The target was Exosome complex component RRP4 homolog (RRP4) from Arabidopsis thaliana.

Target sequence: MVMRKLQLPLSQTQKVRFERAIERLQSLSSSANSDASVIVTDSIPVNHDDAFLKGHGTSEVDGELLATVCGVVERVDKLVYVRTLRARYKPEVGDIVVGRVIEVAQKRWRVELNFNQDGVLMLSSMNMPDGIQRRRTSVDELNMRNIFVEHDVVCAEVRNFQHDGSLQLQARSQKYGKLEKGQLLKVDPYLVKRSKHHFHYVESLGIDLIIGCNGFIWVGEHVEVRDPMAIDDQKDEEMISSSSTGKEQSHIPLETRQTICRIGNAIRVLSNLGFTVTLEVIMETVNLSNSKNIDIHDMLGSEFHVVVAENEAERRRTKRKK

Starting nanobody (VHH), numbered sequentially along the chain: QVQLVESGGGLVQAGGSLRLSCAASGRHFSYYGMAWFRRAPGKEREFVAAISDSGEWTYYTDSVKGRFTISRDHAKNTVSLQMNSLRPEDTAVYYCAAQAMWLFIYSEYDSWGQGTRVTVSA

Backbone model:
């Protein structure tokens, strides 16, 4: 993916509001690194009397050098750039991850995980679609495309590290597997904190949210966990309905689609601002968009970014007073 | 609604290349997912490729994977389909389509172009 930077022009009023919100956030973070740390739209001091070279993560606007990403300002000779603190995923065994299948290989799938190395999901490391636990056969190897194909989104767990640095994945629980009917989002992995709860069901909205430790996040229509003891007569009906597949596969109620997209845009805004992405903060951002009557299409605009930054500053101030 | 106009179709020999372009007009282009579909003579319209609203994710039908590349340019409000190693079975009218509130799984497209004809001779 070509690097996409926050390219929203701020009016003078929006710039002042945004700078005030950021100043409050910095003052509330008593342990904040005050050295060269910057967030998006921070002014980077440069000596205009000397020549300087604009590097990664910087953009010159109206004679000021601004950060376009969050990170640490570094200066090498005349070059000024922003280095992100942790752009890539640092895996740990047991991590819940979300990825996209990029290759169907012999006995395995390769999975993109926002990491320098692919993940590897072995056929032997997952539950079979029929739910029967058995030794894998040559027929299972030939039918791997019936399980996952390229571009499928999957949820899995990091089992181990290969000696070449790639990740061995496993998906032997009902909660892992193919994800359908939703959005896949990518944030920097450092914005995700490891916790006991990476799978979230927002019952009031009918939405599943999976926050992968690798920074891939899934927002989709809620899917009930399938009971392995279920009667098989539905399989025959699924075969019949598959002859009219286009409409059934695309059917997500409009309200659910709008909710998925609004949650997705909230995550994108939080990511652009460099805020930690948790269920609480995501949902507060969604609620903020509704209370301000911000249309889904306008959520990625300059005003909503400023509003979110202002809200986060007030939220942290209120928590501190308690 | 966006309005979509395709261009770049034509006649090409097998093994050749073409680049289709779709110009979009209207508000909020950057919030639409974009796709290419095609219809061969006597057949139903079929999915070819899609790109998410942000451009972060691309999708291809199996028959074009590795040969076709979808891309978008937010500054020019265009989406393109680079078609390499063309085969006679790629002969079709190619349509640009847009979906507001892009989802990974969808079948409903809000806006469609008029189509551009691609003919691949043996």
């Amino acid at each position: 993916m070509v690097m996409r930077k926050l390219q929203l022009p701020l009016s003078q009023t929006q710039k002042v509001r945004f700078e005030r919100a950021i100043e409050r956030l910095q003052s509330l973070s008593s342990s904040a690194n005050s050295d060269a740390s910057v967030i998006v739209t921070d002014s980077i001091p440069v000596n205009h009397d000397d020549a300087f070279l604009k590097g990664h993560g910087t953009s010159e606007v109206d004679g000021e050098l601004l950060a376009t990403v969050c990170g640490v300002v570094e200066r090498v000779d005349k070059l000024v750039y922003v280095r992100t603190l942790r752009a890539r995923y640092k895996p740990e065994v047991g991590d819940i991850v979300v990825g996209r299948v990029i290759e169907v290989a012999q006995k395995r799938w390769r999975v993109e995980l926002n990491f320098n190395q692919d993940g590897v999901l072995m056929l032997s490391s997952m539950n079979m679609p029929d739910g029967i636990q058995r030794r894998r056969t040559s027929v299972d190897e030939l039918n791997m495309r019936n399980i996952f194909v390229e571009h499928d989104v999957v949820c899995a767990e990091v089992r181990n590290f290969q000696h070449d640095g790639s990740l061995q994945l496993q998906a032997r629980s009902q909660k892992y597997g193919k994800l359908e009917k939703g959005q896949l989002l990518k944030v920097d992995p450092y914005l995700v904190k490891r916790s006991k709860h990476h799978f979230h069901y927002v019952e009031s909205l009918g939405i599943d949210l999976i926050i992968g430790c690798n920074g891939f996040i899934w927002v989709g229509e809620h899917v009930e966990v399938r009971d392995p003891m279920a009667i098989d007569d539905q399989k025959d009906e699924e075969m019949i309905s598959s002859s009219s597949t286009g409409k059934e596969q695309s059917h997500i109620p409009l309200e659910t689609r709008q909710t998925i997209c609004r949650i997705g845009n909230a995550i994108r805004v939080l990511s652009n601002l460099g805020f930690t992405v948790t269920l609480e903060v995501i949902m507060e951002t969604v609620n903020l968009s509704n209370s301000k009557n911000i249309d889904i299409h306008d959520m990625l605009g300059s005003e909503f970014h400023v509003v979110v930054a202002e809200n986060e500053a007030e939220r942290r101030r209120t928590k501190r007073k308690k | 609604q966006v309005q979509l106009v395709e261009s770049g179709g034509g006649l090409v020999q097998a093994g050749g290349s073409l680049r289709l372009s779709c110009a979009a007009s209207g508000r909020h282009f950057s919030y639409y997912g974009m796709a290419w579909f095609r219809r061969a003579p006597g057949k139903e319209r079929e999915f070819v490729a899609a790109i998410s609203d942000s451009g972060e994710w691309t999708y291809y039908t199996d028959s074009v994977k590795g040969r076709f590349t979808i891309s978008r340019d937010h500054a020019k409000n265009t989406v393109s389909l680079q078609m390499n190693s063309l085969r006679p079975e790629d002969t079709a009218v190619y349509y640009c389509a847009a979906q507001a509130m892009w989802l990974f799984i969808y079948s409903e497209y809000d806006s469609w172009g008029q189509g551009t004809r691609v003919t691949v001779s043996a």

All structures here were predicted, and every binding outcome was computed from them rather than measured.

## Variant 1: S107->L

Swapping S107->L in CDR3 of the starting design reduced predicted binding. The serine had no consistent contact with the target, and with leucine in its place the nanobody could not be positioned reliably on RRP4. No lost contact at this position explained the result, and the starting design remained the reference.

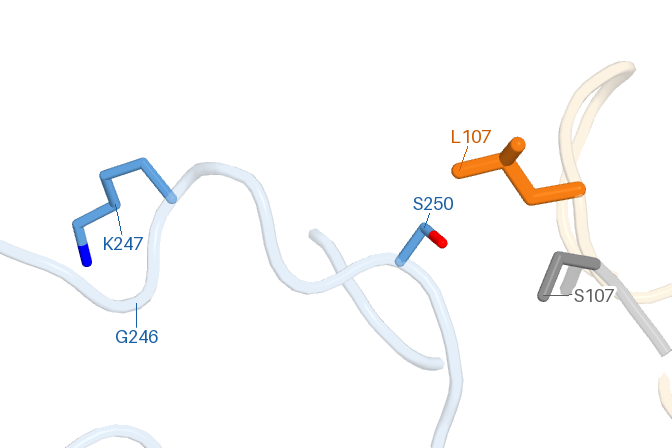
S107->L, with the old side chain in gray, the new one in orange and target residues G246, K247 and S250 in blue. Throughout, dashed lines are the polar contacts of just the one model drawn; the discussion ignores those that don't recur across predictions.

## Variant 2: W57->Y

The CDR2 swap W57->Y gave a far better predicted binder, which became the reference. The tryptophan had rested against target R100, L184, K186 and F216 and hydrogen-bonded to the backbone of L184. The tyrosine lay against target R100 and H151 instead, and the whole nanobody shifted.

In the new pose, binder Y31 gained contact with target C261 and a hydrogen bond to N265, while binder L103 reached target K181. Binder D53 lost its salt bridge to target R268, and binder T58 its backbone hydrogen bond to target R100, but binder D62 also moved clear of the similarly charged target E150. The smaller ring may have let the other loops settle more favorably, so the gain probably extended well beyond position 57.

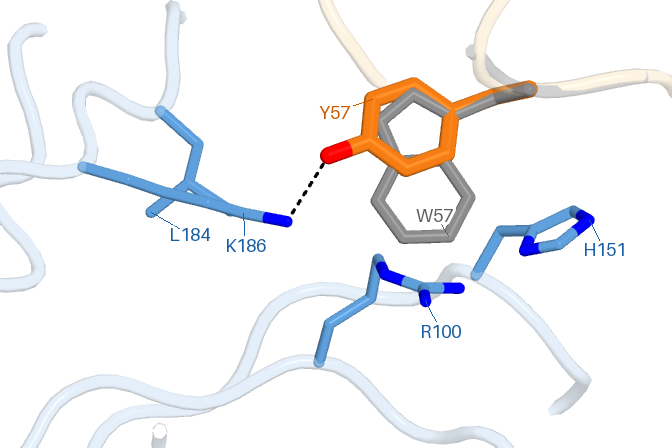
W57->Y near target R100, H151, L184 and K186, with the old binder superimposed on the new pose.

## Variant 3: M101->N

Predicted affinity decreased sharply with M101->N in CDR3, and the swap was dropped. The methionine had lain across a helical patch of the target formed by R257, Q258, C261 and I296. With asparagine, no dependable binding mode emerged. A short, polar amide probably could not cover the surface that the longer, nonpolar methionine had buried.

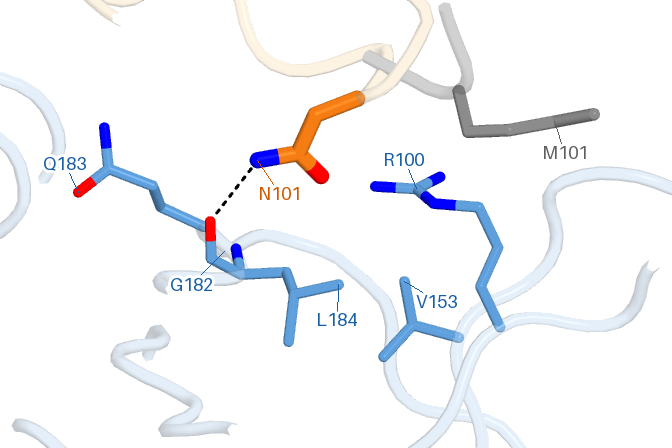
M101->N with target R100, V153, G182, Q183 and L184, the old binder overlaid on the new pose.

## Variant 4: D110->Y

D110->Y, also in CDR3, made a far poorer predicted binder than the reference and was not kept. The aspartate had formed a salt bridge with target R257, whereas the tyrosine variant had no well-defined placement on the target. Tyrosine cannot supply a negative charge, which suggests that pairing with this arginine helped hold the loop in place, although the added bulk may also have mattered.

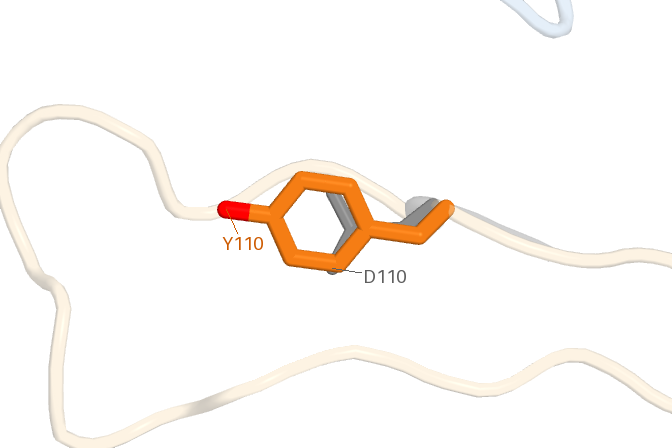
D110->Y, with the old binder superimposed on the new pose and no target residue near enough to be shown.

## Variant 5: M101->Y

With M101->Y, predicted binding was slightly improved, and this variant became the reference. The tyrosine kept the methionine's contacts with target R257, Q258 and C261. It gave up target I296 but reached L254 and H297, forming a hydrogen bond to the histidine. Unlike asparagine, tyrosine carries its polar group on a broad ring, so it plausibly added that bond while still covering the helical patch.

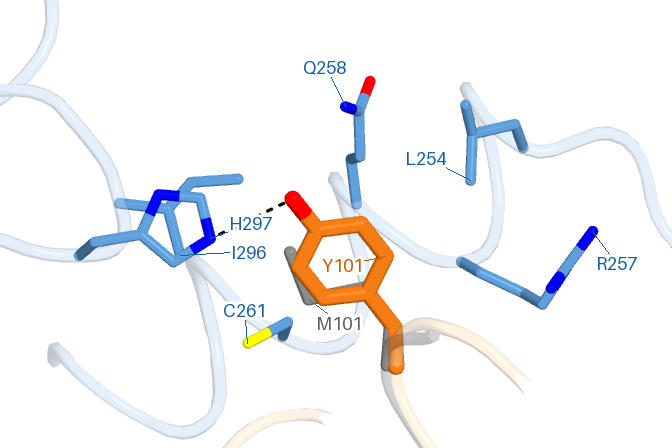
M101->Y among target L254, R257, Q258, C261, I296 and H297.

## Variant 6: H28->T

The CDR1 swap H28->T left predicted binding essentially unchanged, so the reference kept H28. Histidine and threonine both sat against target H297. Binder Y31 and Y101 each picked up contact with target I296, without a clear benefit. The contact made from position 28 evidently did not require a ring.

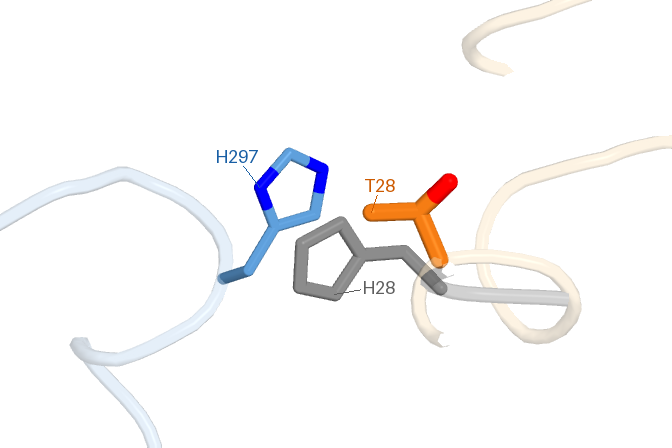
H28->T beside target H297.

## Variant 7: I105->Q

Predicted affinity stayed about level after I105->Q in CDR3, and the swap was not carried forward. The isoleucine had leaned on target K178 and E180; the glutamine kept E180 and hydrogen-bonded to target D152. Elsewhere, binder E56 met target M3 and binder F104 met target Q183. An amide is compatible with such charged surroundings, but its new hydrogen bond may have done little more than replace one with water.

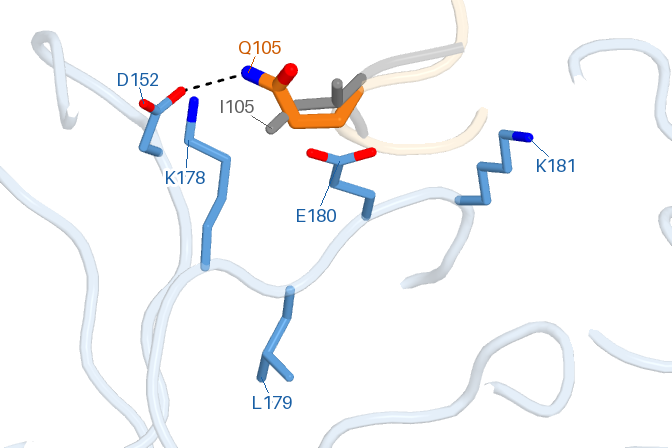
I105->Q with target D152, K178, L179, E180 and K181.

## Variant 8: I105->H

I105->H produced a predicted binder about equal to the reference, which stayed as it was. The histidine touched target K178 and E180, just as the isoleucine had. Binder F104 gained contact with target Q183, and binder E108 formed a salt bridge with target K247. These additions brought no evident advantage, and position 105 appeared to tolerate quite different side chains.

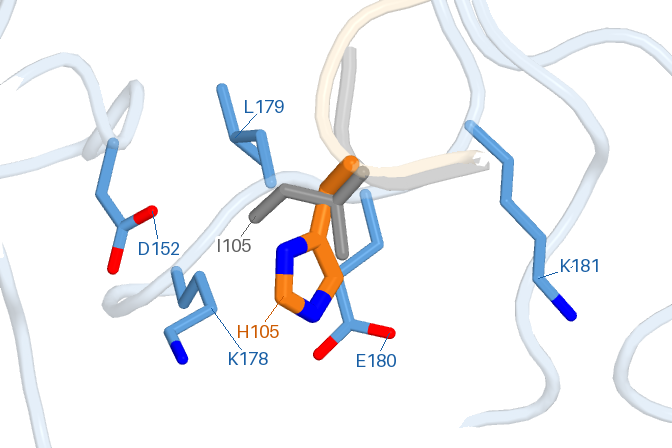
I105->H next to target D152 and the stretch from K178 to K181.

## Variant 9: L103->T

Predicted binding was greatly reduced by L103->T in CDR3, and the leucine was retained. It had nestled among target K181, G182, R257 and I260, bridging a strand and a helix. The threonine variant could not be placed on the target with any certainty. Shorter, more polar and branched close to the backbone, threonine probably failed to fill the space between those two elements.

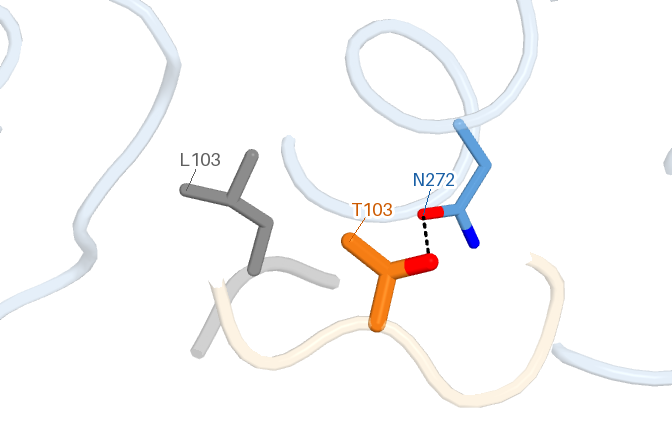
L103->T with target N272, the old binder overlaid on the new pose.

## Variant 10: Y31->H

Y31->H in CDR1 caused a large decrease in predicted affinity, so the reference was unaltered. The tyrosine had pressed against target C261 and H297 and hydrogen-bonded to N265, while the histidine only grazed H297.

The pose also moved. Binder Y57 left target R100 and H151 for K186, hydrogen-bonding to its backbone, and binder E56 switched its salt bridge from target K186 to R268. Histidine probably lacked the reach to engage the target helix, and losing that anchor may have displaced CDR2 as well.

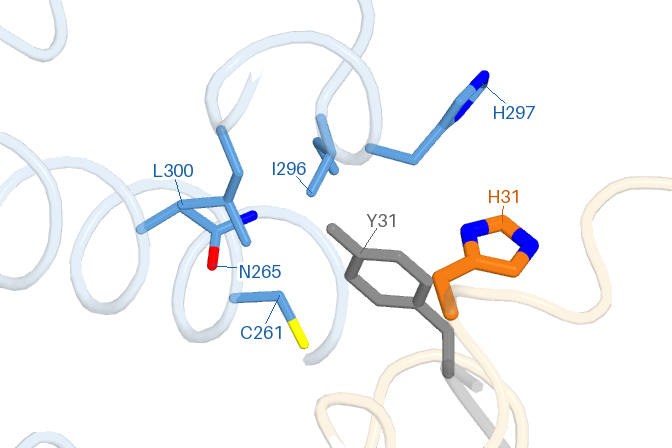
Y31->H near target C261, N265, I296, H297 and L300.

## Variant 11: I105->G

The I105->G variant was a slightly better predicted binder and took over as the reference. Where the isoleucine had rested on target K178 and E180, the glycine only brushed E180 and K181. Binder F104 gained contact with target Q183, but that had also happened with glutamine and histidine at 105, so it could not explain the improvement alone. Glycine's backbone freedom may have eased the fit of the loop, though the contacts did not establish this.

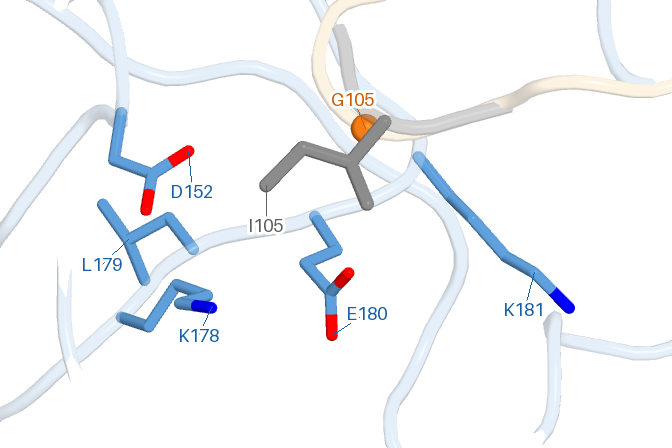
I105->G alongside target D152, K178, L179, E180 and K181.

## Variant 12: Y101->L

Predicted affinity decreased with Y101->L, and the tyrosine stayed. The leucine contacted target R257, Q258, C261 and I296, as methionine once had, but lost L254 and H297, including the hydrogen bond. New hydrogen bonds from binder T58 to target H151 and from binder S107 to target Q249 did not compensate. A sizeable nonpolar side chain seemed enough to maintain the pose, while tyrosine's reach and hydroxyl probably suited the patch better.

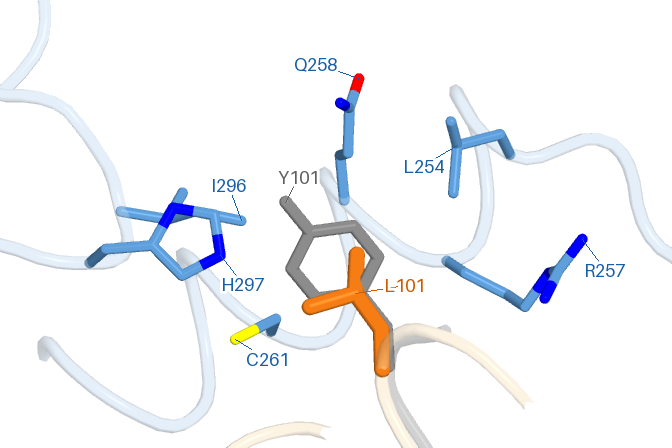
Y101->L among target L254, R257, Q258, C261, I296 and H297.

## Variant 13: W102->Q

W102->Q in CDR3 yielded a poorer predicted binder and was set aside. Both residues made only glancing contact with target Q183, so their direct contacts did not account for the difference.

Nearby, binder F104 lost target Q183 and binder Y106 lost its hydrogen bond to target H251. Other changes looked favorable: binder Y57 hydrogen-bonded to target R100, binder Y101 and L103 reached target I296 and I252 respectively, and binder K65 moved away from the positive charge of target R145. The tryptophan may have helped mainly by supporting the shape of CDR3.

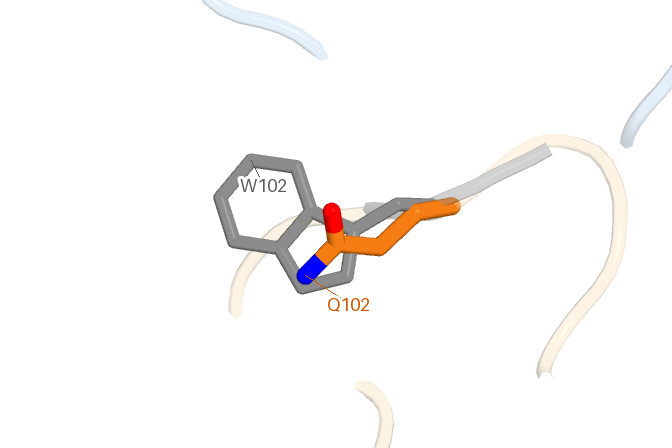
W102->Q, with no target residue close enough to appear.

## Variant 14: S107->Y

After S107->Y, predicted binding was about unchanged, and the reference kept its serine. That serine had no stable partner on the target, and the tyrosine merely skimmed target E180. The neighboring binder residue E108 gained contact and a hydrogen bond with target H251, to no clear effect. Since tyrosine was tolerated, size alone was unlikely to explain the earlier leucine result, although the two swaps were made in different references.

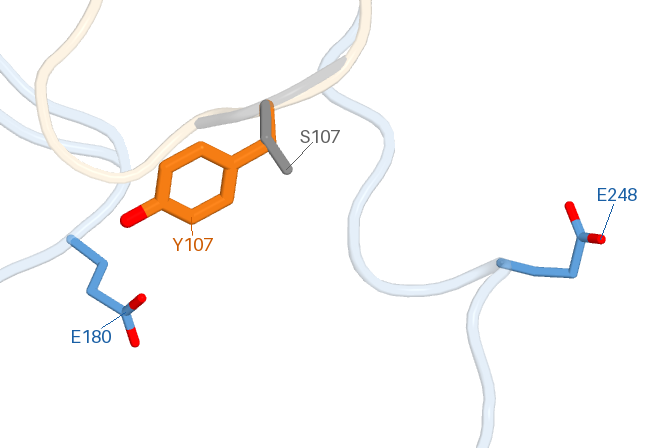
S107->Y near target E180 and E248.

## The best design and what the predictions favored

The best design overall was variant 11, which carried W57->Y, M101->Y and I105->G. It was a far better predicted binder than the start, with a confidently modelled interface. The largest step came from W57->Y.

Final sequence: QVQLVESGGGLVQAGGSLRLSCAASGRHFSYYGMAWFRRAPGKEREFVAAISDSGEYTYYTDSVKGRFTISRDHAKNTVSLQMNSLRPEDTAVYYCAAQAYWLFGYSEYDSWGQGTRVTVSA

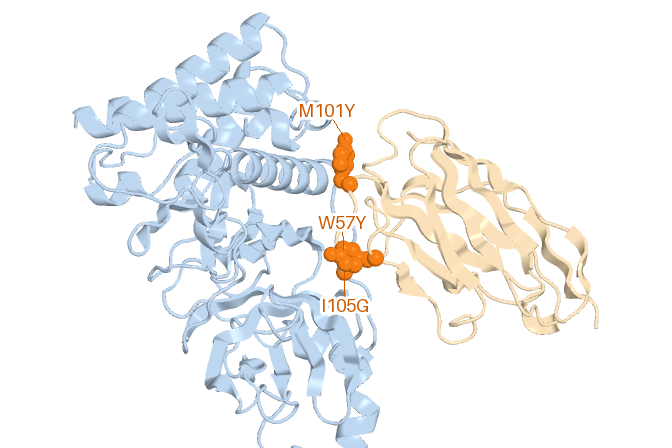
The whole final complex, with RRP4 in pale blue, the nanobody in pale orange and the swaps W57->Y, M101->Y and I105->G as orange spheres.

The predictions favored a CDR3 that surrounded target R257 with nonpolar and aromatic side chains and paired its charge. This meant a tyrosine at binder position 101 to span the helical patch as far as target H297, a leucine at 103 between strand and helix, and an aspartate at 110 for the salt bridge. Binder A100 added a backbone hydrogen bond to the same arginine, and binder Y106 lay against it and target K181, H251 and I252. Binder F104 covered target V153, Q183, L184 and W218 and paired its backbone with K181 and G182. Binder positions 100, 104 and 106 were never varied, so their importance was inferred from contacts alone.

Outside CDR3, the predictions favored a tyrosine at binder position 31, long enough to reach target C261 and N265, and tyrosine over tryptophan at 57, against target R100 and H151. Binder positions 28 and 105 were more permissive, with a slight preference for glycine at 105, and extra peripheral hydrogen bonds or salt bridges did not reliably increase predicted affinity. The binder changes to avoid most were short polar side chains at 101 or 103, histidine at 31 and tyrosine in place of the charge at 110, followed by leucine at 101 or 107 and glutamine in place of W102.